Interviewer: The target is a bacterial ribosome-associated protein, or possibly one domain of it: MSEAEERPNEGETIQLDKFLKLADLAESGGAAKHLVRSGAIRVNGEVETRRGRKLKHGDVVNVNGEDFVIETTPDTGEADEEAPES

The starting binder is a nanobody, numbered sequentially along its chain: QVQLQESGGGLVQSGGSLRLSCAASRNLGSNYAMGWYRQAPGNQRELVASINNDGFIVYVDSVKGRFTISRDIAENTVYLQMNSLNPEDTAVYYCKGSDLSGDYMENYWGKGTQVTVSS

A model of the two together, with the target as the first chain:
């Protein structure tokens, strides 16, 4: 059974280990695993030791005391559709 | 191999704005990241913002709310809109592209563009 698929957008969450590579905080899966397991990572203020932790828009990841903010936007994501009409 | 070309740097007064652009010489594929890093004299290069193929964005907290990363997928280009600039934002800004499809990241860097914010 084959179909031309309308692929669902699976980008609503990103796993912590993939985030660490996106932010250039780990060069490989092994480095990411080590960093996460060391307890050096906090997600929204709480220590996270699972490298598969799913992150979503608005999450804050702290690595070695530095905060990084996760956002999601559509691929054509523009600033809010212009300033509010005020 | 991929070549990255930055533009938009320059000298601006504190409180001002600049928009950086980075064009990649070809499509980076379906699993990639593009982003901006900066390095001030005496400091290590640091992440400013990065965006991946699915539209996930990361910002370092110090620029959140002032800087916005965006992209034009058809043009293989990312932008960094920098508002409310202050002298601490003075640095060479580098575009980075990463191919994330393999077991290892394959990274490409631009030559950098100078941003200088005067008080």
């Amino acid at each position: 059974m084959s179909e031309a698929e309308e692929r669902p957008n699976e980008g609503e969450t990103i796993q912590l280990d993939k985030f660490l590579k996106l932010a250039d905080l780990a060069e490989s899966g092994g480095a990411a695993k080590h960093l996460v397991r060391s307890g050096a990572i906090r997600v929204n203020g709480e220590v996270e030791t699972r490298r598969g932790r799913k992150l979503k828009h608005g999450d804050v990841v702290n690595v070695n005391g530095e905060d990084f903010v996760i956002e999601t936007t559509p691929d054509t994501g523009e600033a809010d559709e212009e300033a509010p009409e005020s | 191999q991929v070549q990255l070309q930055e533009s938009g740097g320059g000298l601006v007064q504190s409180g001002g704005s600049l928009r950086l652009s980075c064009a990649a010489s070809r499509n980076l594929g379906s699993n990639y990241a593009m982003g901006w890093y900066r390095q001030a004299p005496g400091n290590q290069r640091e992440l400013v913002a990065s965006i991946n193929n699915d539209g996930f964005i990361v910002y370092v907290d110090s620029v959140k709310g002032r800087f916005t990363i965006s992209r034009d997928i058809a043009e293989n280009t990312v932008y960094l809109q920098m508002n409310s600039l202050n002298p601490e934002d003075t640095a060479v800004y580098y575009c980075k592209g990463s191919d994330l499809s393999g077991d290892y990241m394959e990274n490409y860097w631009g030559k950098g563009t100078q941003v200088t914010v005067s008080s």

Where do they meet?

Designer: The binder's CDR2 and neighboring framework pair backbones with the target's strand around D67 to E71. Binder V58 sits against target F19, L22, A23 and F68, while CDR3 reaches target K21 and D24. All structures and binding outcomes here are computed, not measured.

Interviewer: Is the first step, F56S in CDR2, expected to raise or lower affinity?

Designer: Lower it. Phenylalanine lies across target E12, T13, I14 and T72, whereas serine reaches only T72. Nearby contacts loosen too, so bulk probably matters here.

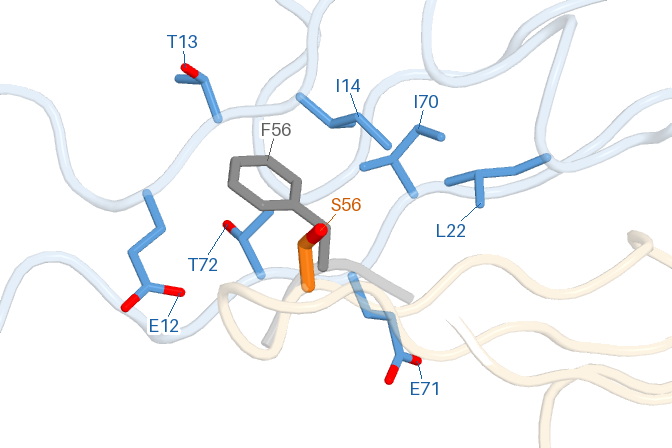
F56S near target E12, T13, I14 and T72, with the old side chain gray, the new one orange and target residues blue. Only one of the repeated predictions is pictured each time, with dashes for its possible hydrogen bonds; a bond that most other predictions lack is treated as absent in the text.

Interviewer: Is Y104S, in CDR3, bad news for binding?

Designer: The prediction is neutral. Neither side chain holds a steady contact with the target.

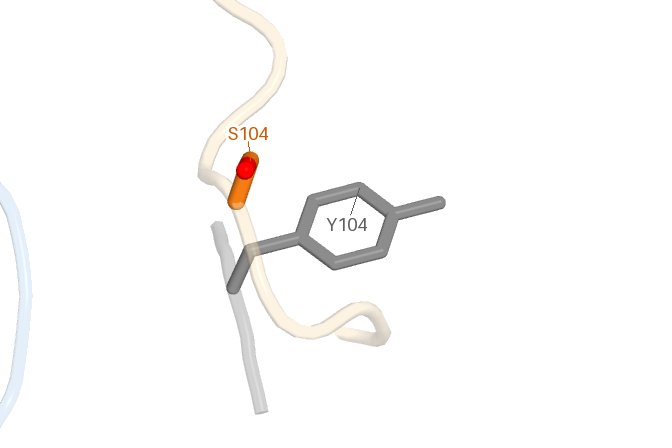
Y104S, with no target residue close enough to draw.

Interviewer: Does V58E, in CDR2, make a stronger binder than the running best?

Designer: No, it's predicted to be far weaker. No reliable bound arrangement emerges, probably because a charge is costly to bury in the hydrophobic patch that valine covers.

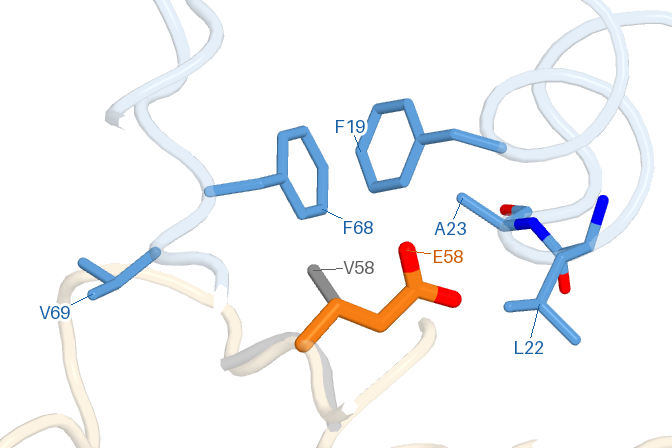
V58E with target F19, L22, A23 and F68.

Interviewer: Does M105A, in CDR3, improve the fit?

Designer: Predicted binding is about unchanged. Packing against target K21 gives way to a backbone hydrogen bond with target E27, apparently an even trade.

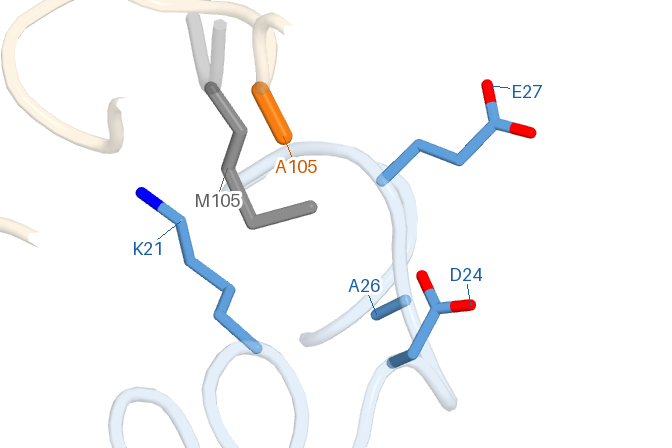
M105A with target K21, D24, A26 and E27.

Interviewer: Which way should F56M move affinity?

Designer: Neither way, by the prediction. Methionine covers the same four target residues as phenylalanine, suggesting that a large nonpolar side chain suffices without a ring.

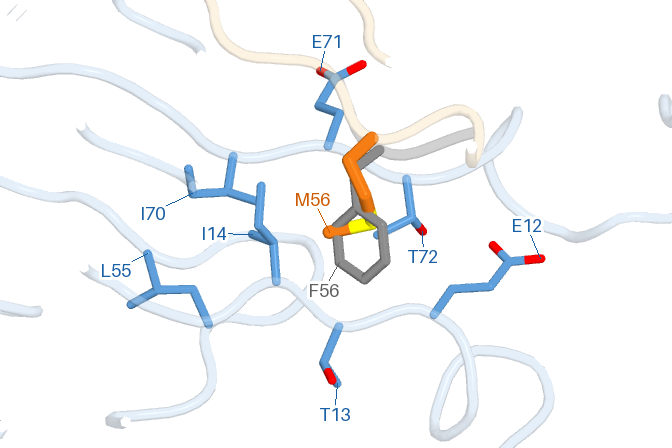
F56M with target E12, T13, I14 and T72.

Interviewer: Does D54Y, in CDR2, hurt binding?

Designer: No, predicted binding rises, making this the running best. Aspartate had no steady partner, while tyrosine's backbone hydrogen-bonds to target G77, and binder G55 and F56 engage target T76. Removing a negative charge near the target's acidic tail may help.

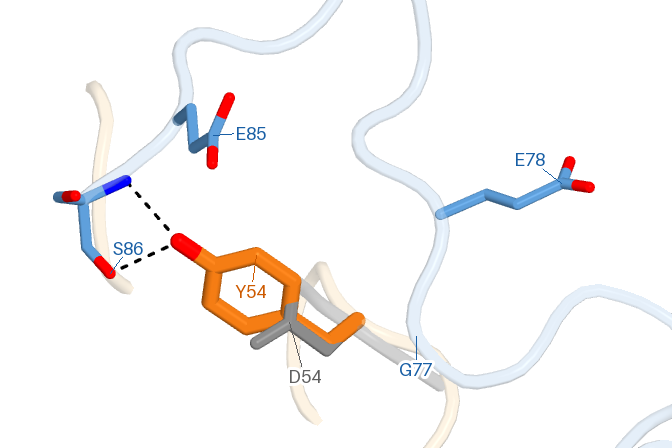
D54Y with target G77 and E78, the old binder overlaid on the new pose.

Interviewer: Is N31S, in CDR1, stronger than that running best?

Designer: It's predicted to be equivalent. Neither residue steadily touches the target. Binder Y54 picks up target A79, but the change isn't kept.

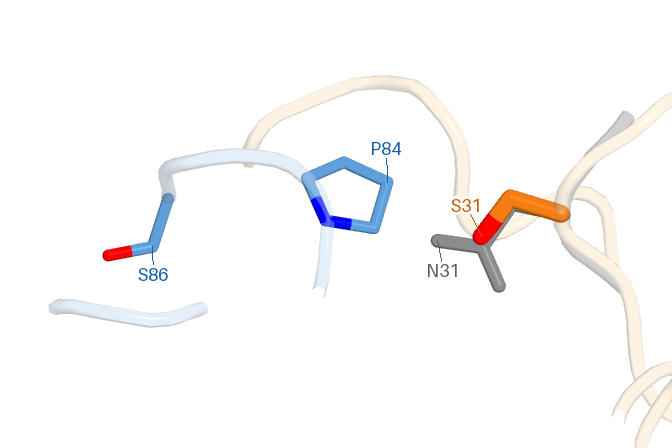
N31S with target P84 and S86.

Interviewer: Does Y104P make a better interface?

Designer: Yes, modelled binding improves, and we carry it forward. Tyrosine by now rests against target E27 and S28. Proline keeps E27, while binder D103 takes up S28. Since serine was neutral earlier, proline may help by restricting the loop's shape.

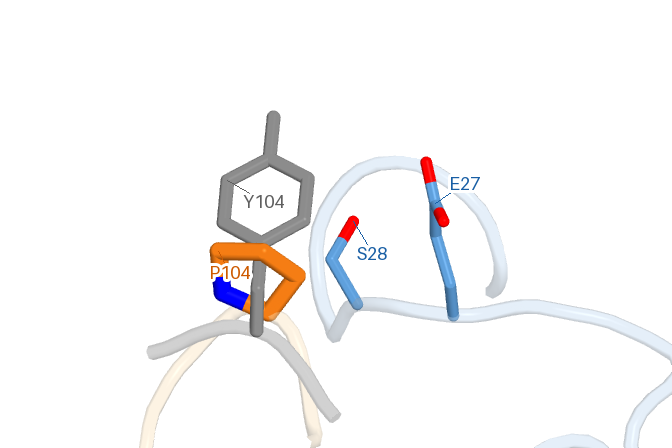
Y104P with target E27 and S28.

Interviewer: Should S50P+Y54D+D103Y enhance or reduce affinity?

Designer: It's expected to enhance it, and becomes the running best. In CDR2, P50 still touches target L22 but loses serine's hydrogen bond, and restoring D54 gives up the contacts with target T76 and G77. In CDR3, aspartate reached only target S28 and G29, whereas Y103 spreads over those plus K21 and E27. Binder L100 also gains a backbone hydrogen bond to target K21. This step alone can't divide the credit.

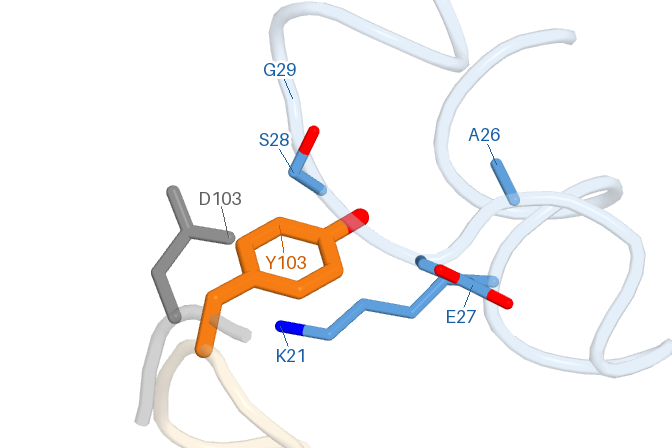
D103Y with target K21, E27, S28 and G29.

Interviewer: Is P50K bad news?

Designer: Yes, predicted binding suffers. Lysine adds a salt bridge to target D24 and a hydrogen bond to target L22's backbone. But binder N52 leaves L22, and binder G102 loses its backbone hydrogen bond to target K21. The new polar bonds seemingly don't repay that disturbance.

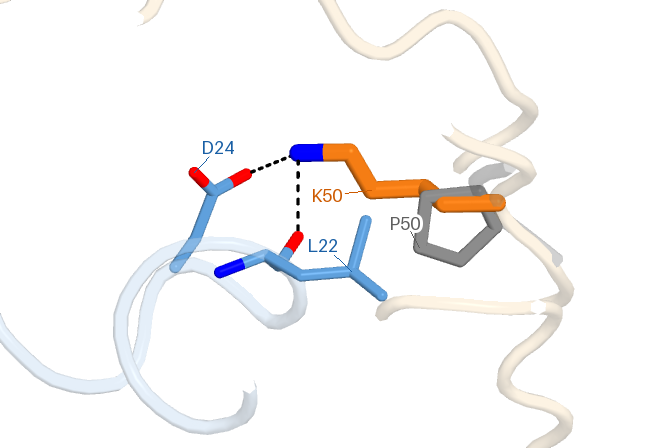
P50K with target L22 and D24.

Interviewer: Does L100W, in CDR3, beat the running best?

Designer: No, it's predicted to be weaker. Tryptophan touches target L22 as well as K21, but the backbone hydrogen bonds from binder positions 100 and 102 to K21 disappear. Its bulk may displace the loop.

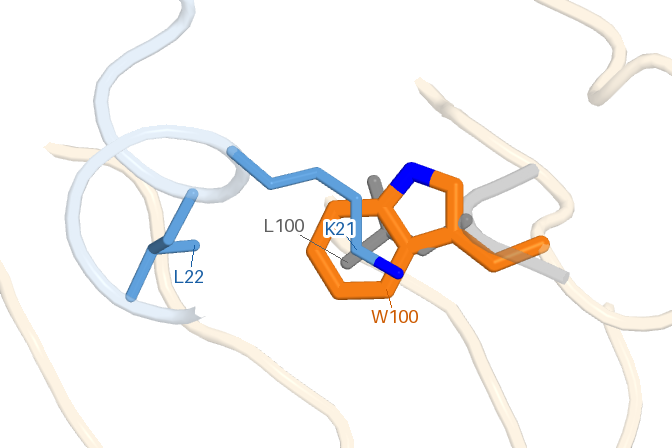
L100W with target K21 and L22.

Interviewer: Does I57N, in CDR2, improve complementarity?

Designer: No, computed binding worsens sharply. Asparagine keeps the backbone pairing and packing with target E71, but swaps packing on target T73 for a hydrogen bond. Binder V58 loses target L22, and binder G102 loses target K21. Isoleucine's branched, nonpolar shape may steady this strand.

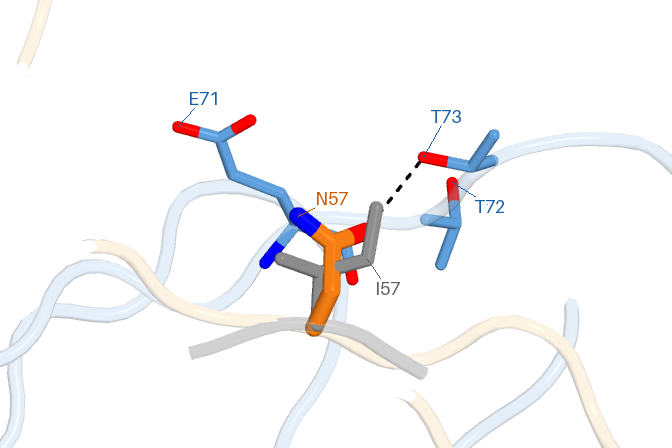
I57N with target E71, T72 and T73.

Interviewer: And I57S, affinity up or down?

Designer: Down in the prediction, though less steeply. Serine adds a hydrogen bond to target E71's backbone but loses the packing on E71 and T73. The contacts don't explain why asparagine fares worse.

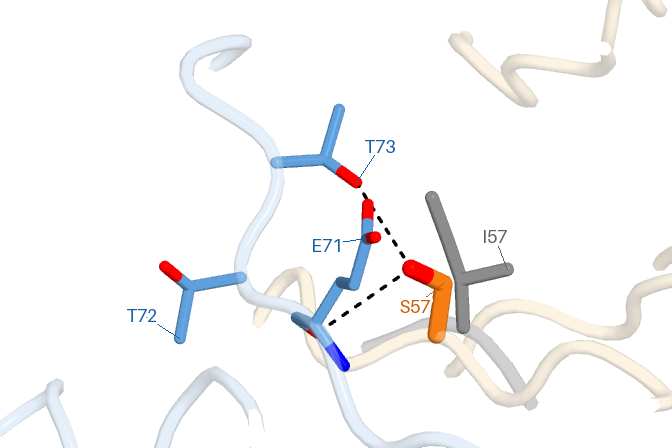
I57S with target E71, T72 and T73.

Interviewer: Does Y103N spell trouble?

Designer: Yes, predicted binding falls. Tyrosine's broad contact shrinks to a graze of target S28, and binder L100 and G102 each lose a contact with target K21.

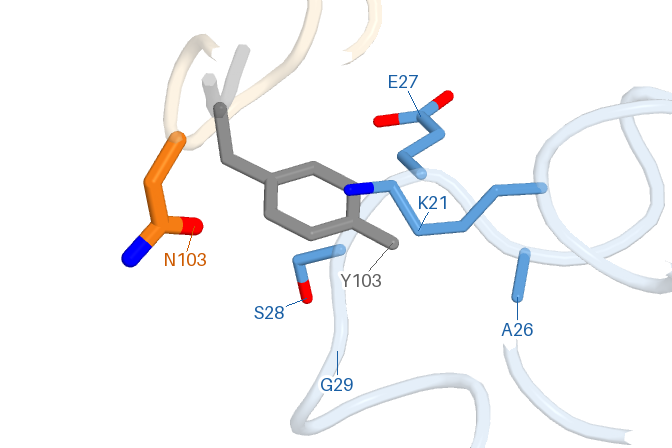
Y103N with target K21, E27, S28 and G29.

Interviewer: Is Y103L stronger than the running best?

Designer: No, it's modelled as far weaker. Leucine finds no steady contact, and binder L100 and G102 both let go of target K21. Hydrophobicity alone seems insufficient, and tyrosine probably supports the surrounding loop.

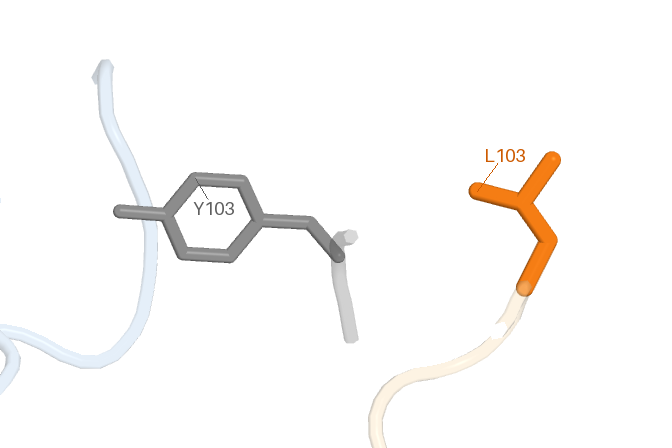
Y103L, the old binder overlaid on the new pose, with no target residue close enough to draw.

Interviewer: Does N53W+G55Y+Y103F improve the fit?

Designer: No, predicted binding is much worse. In CDR2, position 53 stays out of contact and Y55 keeps glycine's backbone bond to target T73. F103 loses all of tyrosine's contacts, and binder G102 releases target K21. The missing hydroxyl might matter, but so might either bulky addition.

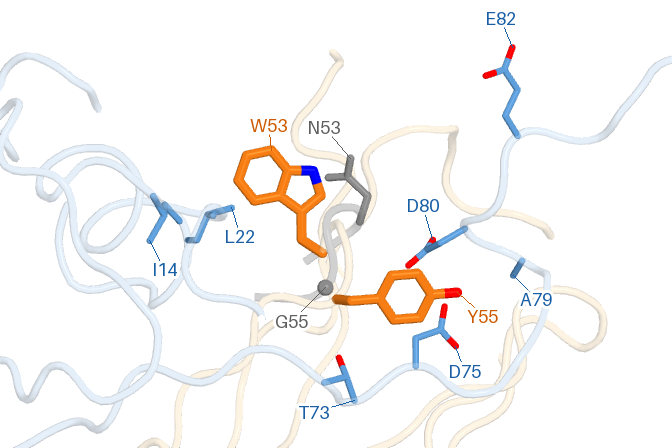
G55Y and N53W with target I14, L22 and T73.

Interviewer: What's expected of F56Y+L100D+G102E, higher affinity or lower?

Designer: Much lower, by the prediction. Y56 keeps its packing and adds a hydrogen bond to target T13's backbone. D100 forms a salt bridge with target K21, but positions 100 and 102 lose their backbone bonds to it, and binder M105 loses contact with it too. I suspect the two new acids, though neither is isolated.

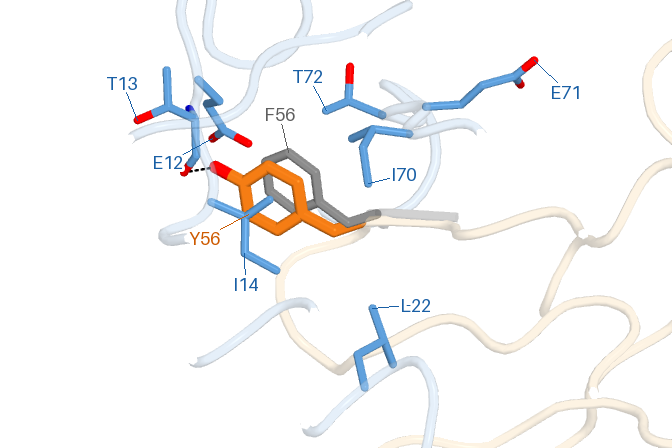
F56Y with target E12, T13, I14 and T72.

Interviewer: Is S101W, in CDR3, bad for binding?

Designer: Yes, the predicted loss is large. Serine only brushes target K21, and tryptophan makes no steady contact. Binder L100 loses its packing on K21 and binder G102 its hydrogen bond, suggesting that bulk here reshapes the loop.

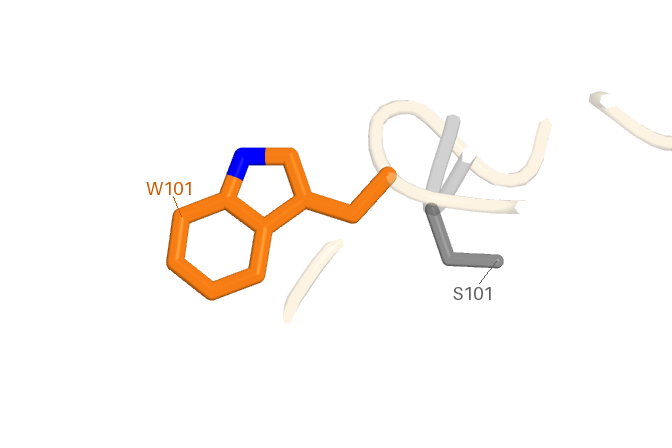
S101W, with no target residue close enough to draw.

Interviewer: Which design comes out best overall?

Designer: The one carrying S50P+D103Y+Y104P, with position 54 back to aspartate. It's predicted to bind far better than the start, with a confidently modelled interface.

Its sequence is: QVQLQESGGGLVQSGGSLRLSCAASRNLGSNYAMGWYRQAPGNQRELVAPINNDGFIVYVDSVKGRFTISRDIAENTVYLQMNSLNPEDTAVYYCKGSDLSGYPMENYWGKGTQVTVSS

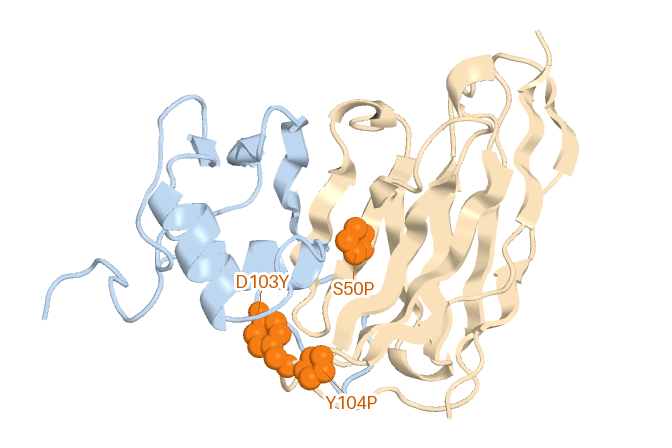
The final complex, target pale blue and binder pale orange, with side chains that differ from the start as orange spheres.

Interviewer: So what does this target want from a binder?

Designer: The predictions favor two anchoring regions. One is the backbone pairing of binder G55, I57, Y59 and D61 with target T73, E71, V69 and D67. It's best supported by nonpolar side chains: phenylalanine or methionine at 56, isoleucine at 57, and valine at 58 against the target's hydrophobic patch.

The other is CDR3 around target K21 and E27 to G29. There the predictions favor tyrosine at 103, proline at 104, leucine at 100, and the small S101 and G102, keeping the backbone hydrogen bonds to K21.

They disfavor a charge at 58, small polar residues at 56 or 57, lysine in place of proline at 50, and tryptophan at 100 or 101. Be wary of any new salt bridge or hydrogen bond that costs existing packing or the loop's hold on target K21.